An aspartate on a loop of pyridoxine/pyridoxamine 5'-phosphate oxidase, the target, offered a binder both its negative charge and its backbone for hydrogen bonding. Elsewhere in the site, a tyrosine and a leucine presented a nonpolar surface. Every structure and outcome described here was computed, and no binding was measured.

The target's sequence: MVELGNTLTEDARWLVDFVRGTGGAVVASNSGTGAPESAYVLVAATDAGKIVFGTNAQSRKFTNITSDPRVSMVLVQDGAHEVQLEGEARVLEGSDAAPATEALAAQHPGSTDTHDPENLRVVEVTVRWASRTDTTQQPPLAAELDLR

The starting design, a 91-residue minibinder: MTEEERRIGREALDRLYARLERRLDADPPATAAEVAEAVAEFYREHYERLSAESRRILFSMLAYLQDMGPGLTAEGLRRFMDSFIEKLRRR

Computed backbone of the complex, before any changes:
Amino acid sequence: MVELGNTLTEDARWLVDFVRGTGGAVVASNSGTGAPESAYVLVAATDAGKIVFGTNAQSRKFTNITSDPRVSMVLVQDGAHEVQLEGEARVLEGSDAAPATEALAAQHPGSTDTHDPENLRVVEVTVRWASRTDTTQQPPLAAELDLR
Amino acid sequence: MTEEERRIGREALDRLYARLERRLDADPPATAAEVAEAVAEFYREHYERLSAESRRILFSMLAYLQDMGPGLTAEGLRRFMDSFIEKLRRR
Repeated sequence: MVELGNTLTEDARWLVDFVRGTGGAVVASNSGTGAPESAYVLVAATDAGKIVFGTNAQSRKFTNITSDPRVSMVLVQDGAHEVQLEGEARVLEGSDAAPATEALAAQHPGSTDTHDPENLRVVEVTVRWASRTDTTQQPPLAAELDLR
Repeated sequence: MTEEERRIGREALDRLYARLERRLDADPPATAAEVAEAVAEFYREHYERLSAESRRILFSMLAYLQDMGPGLTAEGLRRFMDSFIEKLRRR
């Protein structure tokens, strides 16, 4: 049996590789009043195609995501490669956070080594829509990713 | 960017790393705030000689230290710093 969530399209695999090659993203979230708020986060990706990041439990982005899980992200490499995406965030708890925490630690050594583990929150983003722009190609590429 | 500018940048990065290594090996070791301050100073001083990718790498390091830095163990902070310096050296 192959679960659909465990079988990635070529474009979804490409996105995982791009996230891993980039390592950082701007994440946008919704405040309690609906105002958009943005912050920079260090990211990793799981083999299941999820984007993950760690953040401070006291941060505005964490508060916003717990209230409204809809997020968007922008990832940029060298100013000429861009991915825009939309997704839903989920706060991982307990043993569910272990694979994502391991991915973050592998991508960003030391980043999860905290003396206050209650303060580290690990967030998983399920990507629903993504678009890439690459002006290093001739002709330039602009395309929505096939994540199905 | 010229070859001389790249060489000056690498030498400056090596001096930053040596300084940070000494402070992180001290008793008491440097805090995340002290690491961030030194990196921010390096960023400001050398901005014109940094590639776009190096600027992004340094900014991402500073952003994470602001968010999560105070909670990192001394060992975690050292490994975090080492990892980012290595990324910059590959440029």

The binder's third helix lay across the target's Y40 and L42, while the following loop and fourth helix met the target loop bearing that aspartate, D113. Each round mutated the incumbent, the best binder so far.

Round 1 tried E53->N, and predicted engagement of the target persisted about unchanged. On the third helix, E53 had sat near the like-charged target residue D78, which asparagine only grazed. Any repulsion there seemed to cost little, and E53 stayed.

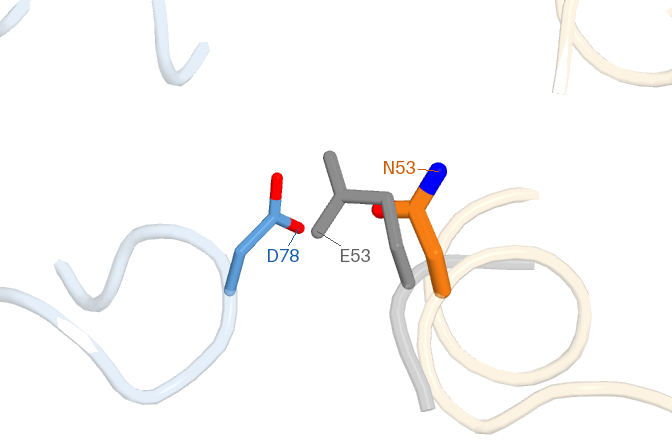
E53->N beside target D78, with the old side chain gray, the new one orange and target residues blue. The close-ups each come from a single predicted structure, whose polar contacts are dashed; the text goes by what most predictions agree on, which may be fewer bonds.

Round 2 paired E75->D with G76->E on the fourth helix, and the computed verdict was greatly reduced binding. E75 had been near the target's D113, to which the G76 backbone hydrogen bonded. The variant could not be placed reliably. Extra negative charge beside D113 was a plausible cause, though neither mutation was tested alone.

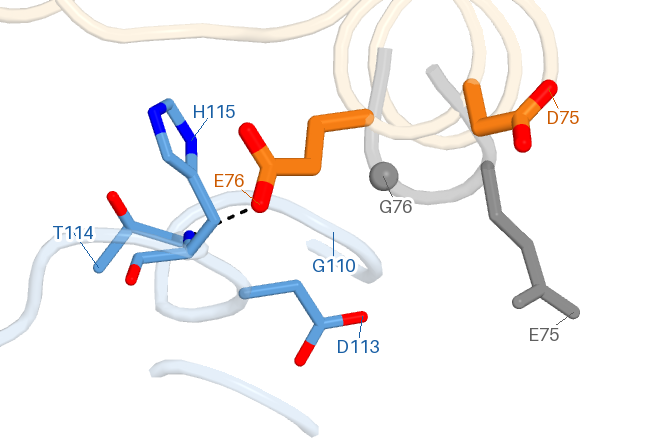
E75->D and G76->E near target G110, D113, T114 and H115.

With Y64->N and L72->Y in round 3, the target was predicted to find the binder a far looser partner. Y64, on the third helix, had rested against the target's L42 and S111 and hydrogen bonded to the S111 backbone. The binder's loop residue L72 had also touched S111. No trustworthy pose emerged, and this round could not apportion the blame.

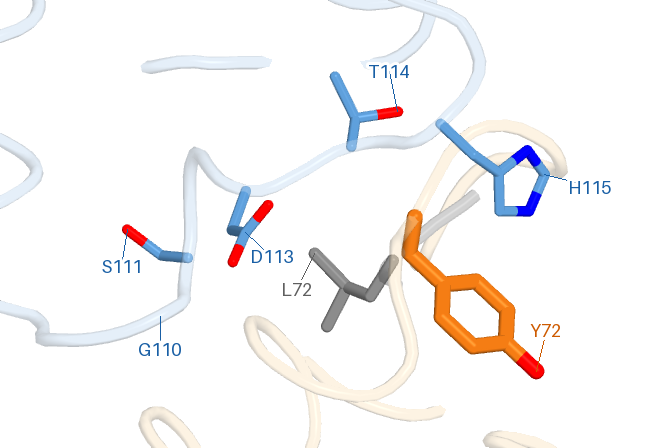
L72->Y, overlaid on the earlier pose, near target G110, S111 and D113 to H115.

Round 4 combined R56->S and D67->Q on the third helix, and modelled engagement waned sharply. Serine gave up a faint contact with target V76. D67 had bonded to the target's T55 and N56 and formed a salt bridge with K61, whereas glutamine hydrogen bonded to K61 and the Y40 backbone. The binder's M68 also left target L120. Losing the charge pair may have mattered, but that change was not isolated.

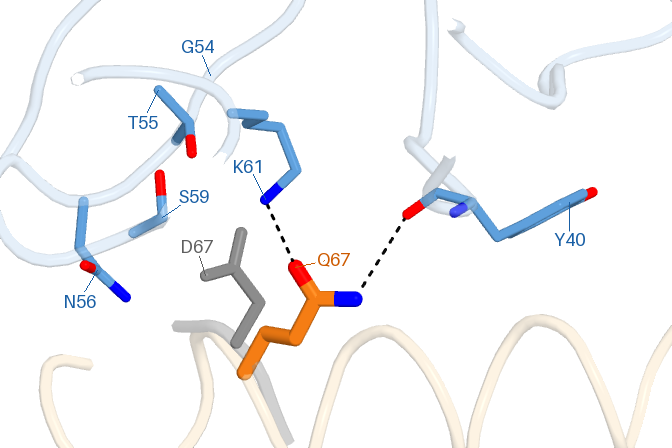
D67->Q among target Y40, T55, N56 and K61.

In round 5, the predicted verdict on R56->N was essentially unchanged binding. Arginine had only brushed target V76, and asparagine found no lasting partner, suggesting that the arginine contributed little. The starting design remained the incumbent.

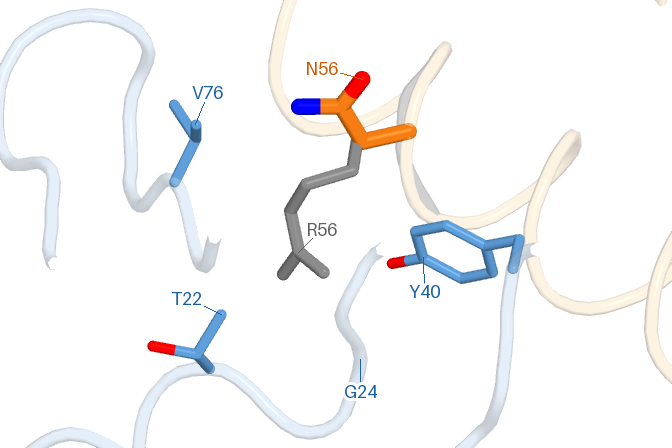
R56->N near target T22, G24, Y40 and V76.

Round 6 put T73->Y into the binder's loop, making it a looser partner in the prediction. Tyrosine kept the packing against target D113, T114 and H115 and the backbone-to-backbone bond with D113, but lost threonine's other hydrogen bonds to that aspartate. Binder E53 and D67 gained bonds to the target backbone. The bulky ring perhaps suited this close meeting of loops less well.

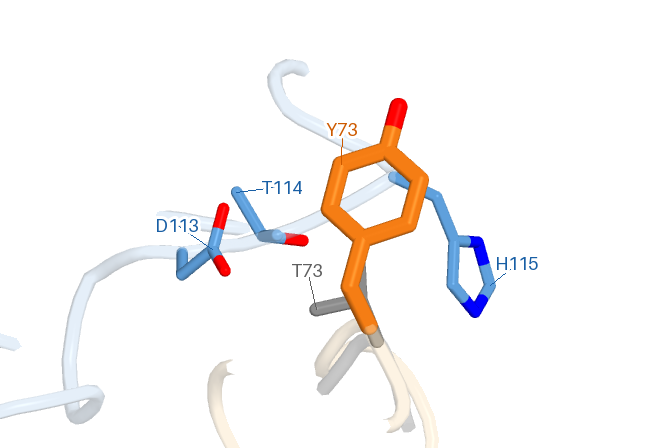
T73->Y against target D113, T114 and H115.

Round 7 tested Y64->N alone, and computed engagement fell steeply, leaving no dependable pose. This mutation was therefore enough to cause a loss like that of round 3. A short amide presumably could not replace a ring that both covered target L42 and carried a hydroxyl toward S111.

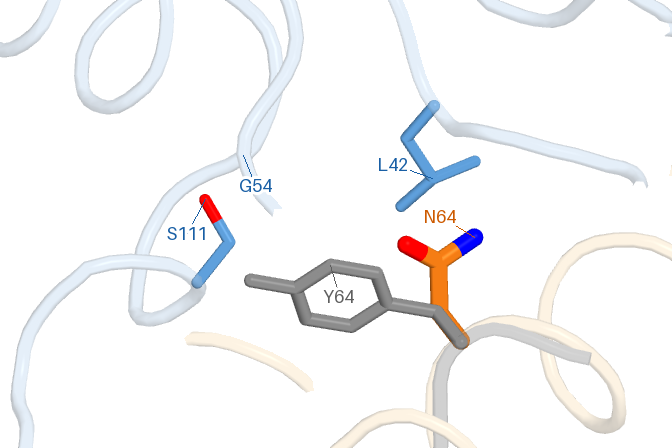
Y64->N, overlaid on the earlier pose, near target L42, G54 and S111.

For G71->P in round 8, the modelled verdict was much weaker binding. At the end of the third helix, glycine's backbone had bonded to target T114 and H115, and proline kept bonds to both. The contacts explained little of so large a drop, though proline's rigid ring may have strained the turn.

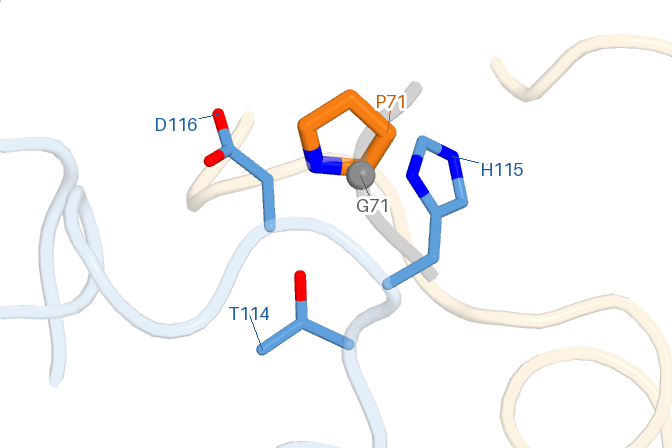
G71->P beside target T114, H115 and D116.

Round 9 introduced S60->G and F80->V, and the target was expected to hold this variant more loosely. Glycine surrendered most of serine's contact with target Y40. On the fourth helix, valine kept the backbone bond to target P109 and touched G110 and S111, but no longer reached L42. Either loss of packing could have outweighed a new bond from binder K87 to target H108.

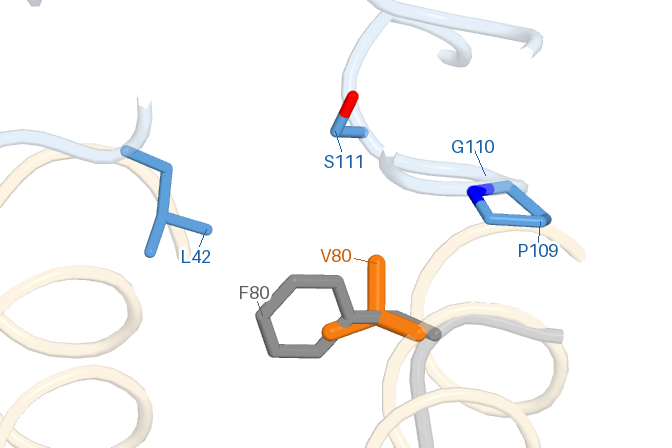
F80->V among target L42, P109, G110 and S111.

With A63->L and L72->V in round 10, predicted engagement waned drastically. A63 had nestled against target Y40, and L72 against S111, but the variant's placement was uncertain. Leucine might have crowded Y40, or valine might have supported the binder's loop poorly.

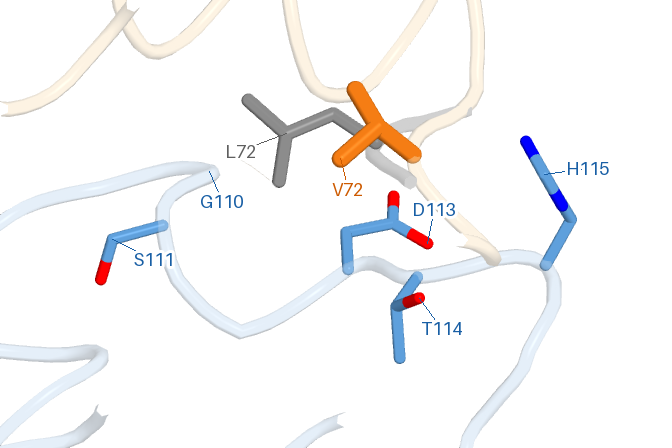
L72->V, overlaid on the earlier pose, near target G110, S111 and D113 to H115.

In round 11, the computed verdict on R79->Y was severely reduced binding. This fourth-helix arginine had formed a salt bridge with target D113. Tyrosine leaned on target P109 and G110 instead, and binder L72 lost its packing on S111. Nonpolar contact was apparently a poor trade for a complementary charge.

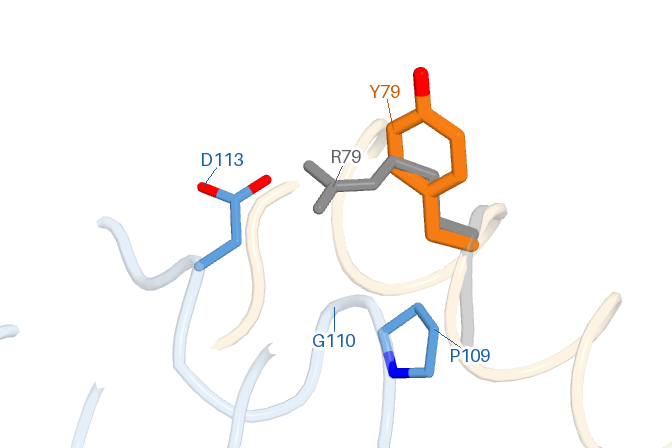
R79->Y near target P109, G110 and D113.

L72->S, in round 12, gave the target a looser predicted partner. Serine lost leucine's packing against target S111 and only skimmed D113 to H115, while binder T73 and G76 lost hydrogen bonds to D113. The loop probably needed a sizeable nonpolar side chain here.

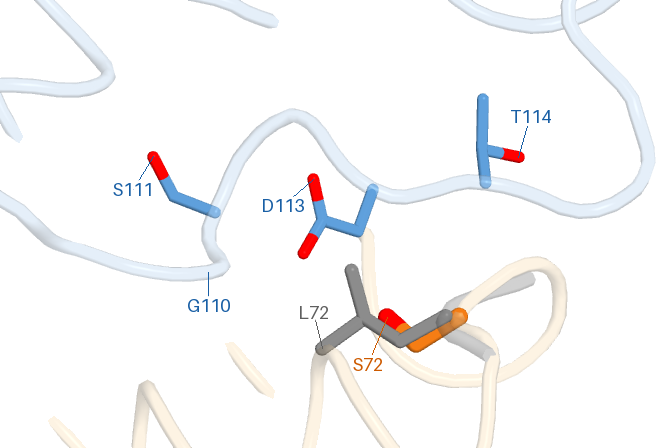
L72->S beside target G110, S111, D113 and T114.

Round 13 joined R56->Q with S60->G, and modelled engagement intensified. Where arginine had scarcely met the target, glutamine hydrogen bonded to its Y40 and the backbone of V76, while glycine eased away from Y40. Glutamine's amide plausibly had a reach that serine and asparagine lacked, but glycine may have made room, so the credit belonged to the pair. Both mutations were carried into the new incumbent.

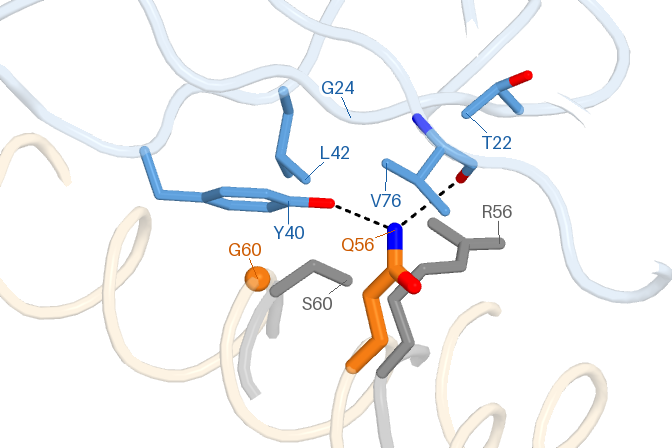
R56->Q and S60->G near target Y40, L42 and V76.

In round 14, the predicted verdict on F80->E was greatly reduced binding. Glutamate lay against target H108, G110 and S111 and bonded to the S111 backbone, but abandoned L42 and the P109 bond. Binder Q56 lost its bond to target Y40, and D67 and M68 lost contacts with target N56. As with valine, the result suggested that L42 needed a large hydrophobic neighbor.

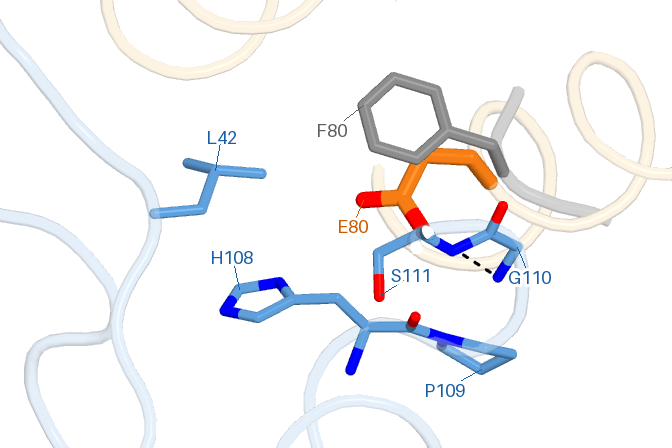
F80->E among target L42 and H108 to S111.

With L72->M in round 15, the target was expected to find much the same partner, and the incumbent stood. Methionine lightly touched the target loop, binder T73 and G76 lost bonds to target D113, and K87 gained one to target H108. Since serine had shed similar bonds and fared worse, nonpolar bulk seemed more important than those bonds.

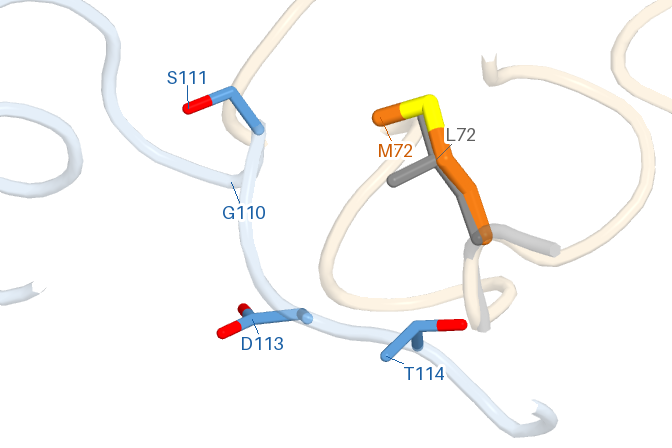
L72->M beside target G110, S111, D113 and T114.

Round 16 tried D67->Q with F84->Q, and computed engagement waned. Q67 turned toward target G54, L120 and the S111 backbone, giving up the K61 salt bridge and the bonds to T55 and N56. On the fourth helix, Q84 lost phenylalanine's contact with target L42. Binder A63 and Y64 gained contacts, while Q56 lost its bond to target V76. Either mutation could have caused the decline.

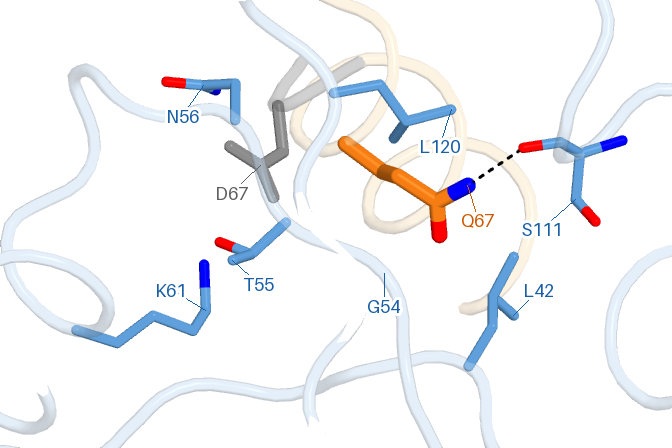
D67->Q among target G54, T55, N56, K61, S111 and L120.

In round 17, the modelled verdict on G71->H was improved binding. Histidine kept the backbone bond to target H115, though not to T114, and added hydrogen bonds to the target's N56 and D116 and packing against D116 and N119. Binder K87 gained a bond to target H108 as G76 lost its bond to D113. The polar ring likely helped by reaching partners unavailable to glycine, without proline's backbone constraints. This variant became the incumbent.

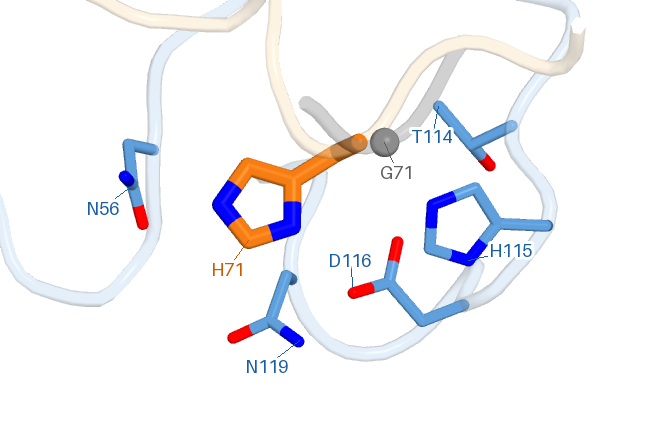
G71->H among target N56, T114, H115, D116 and N119.

Round 18 placed S83->V on the fourth helix, yielding a looser partner by prediction. Both residues sat against target P109, but binder K87 lost its bonds to target Q107 and H108, and T73 lost a bond to the D113 backbone. The branched side chain may have nudged the target loop away.

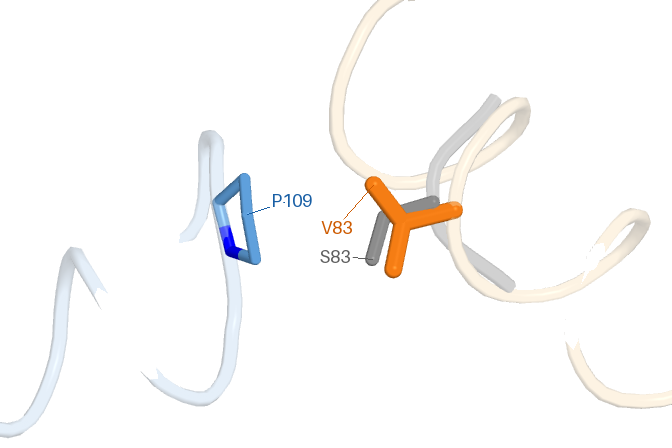
S83->V against target P109.

With F59->Y in round 19, predicted engagement stayed about level. Both rings lay against target Y40 from the third helix, and the added hydroxyl found no hydrogen bond to the target, so F59 was retained.

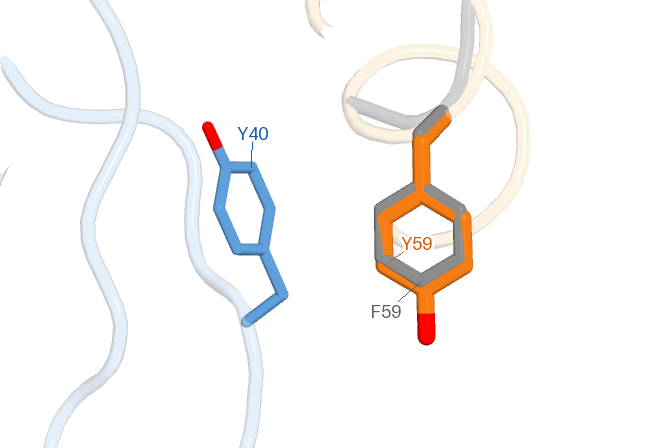
F59->Y against target Y40.

The best design carried R56->Q, S60->G and G71->H. It had a confidently modelled interface and was predicted to bind far better than the starting design.

Its sequence: MTEEERRIGREALDRLYARLERRLDADPPATAAEVAEAVAEFYREHYERLSAESRQILFGMLAYLQDMGPHLTAEGLRRFMDSFIEKLRRR

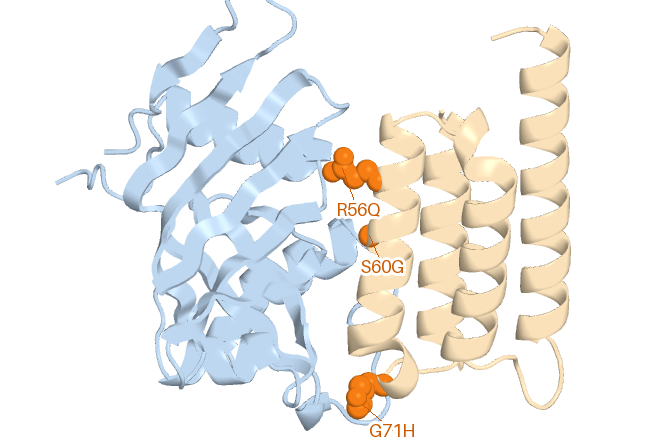
The final complex, with the target pale blue, the binder pale orange and side chains that differ from the start as orange spheres.

The predictions favored a binder that covered the target's L42 and S111 with aromatic rings at positions 64 and 80, supported by F84 and by leucine or methionine at 72. They favored complementary charges too, with R79 facing target D113 and, on the evidence of paired mutations only, D67 facing target K61. Near target Y40, the preferred combination was Q56 with G60, while either phenylalanine or tyrosine served at 59. Along the target loop, histidine at 71 added polar contacts, and the compact T73 and S83 outperformed their replacements. The changes to avoid were proline at 71, small or charged substitutes for the hydrophobic residues and, more tentatively, added bulk at 63 or further negative charge beside target D113.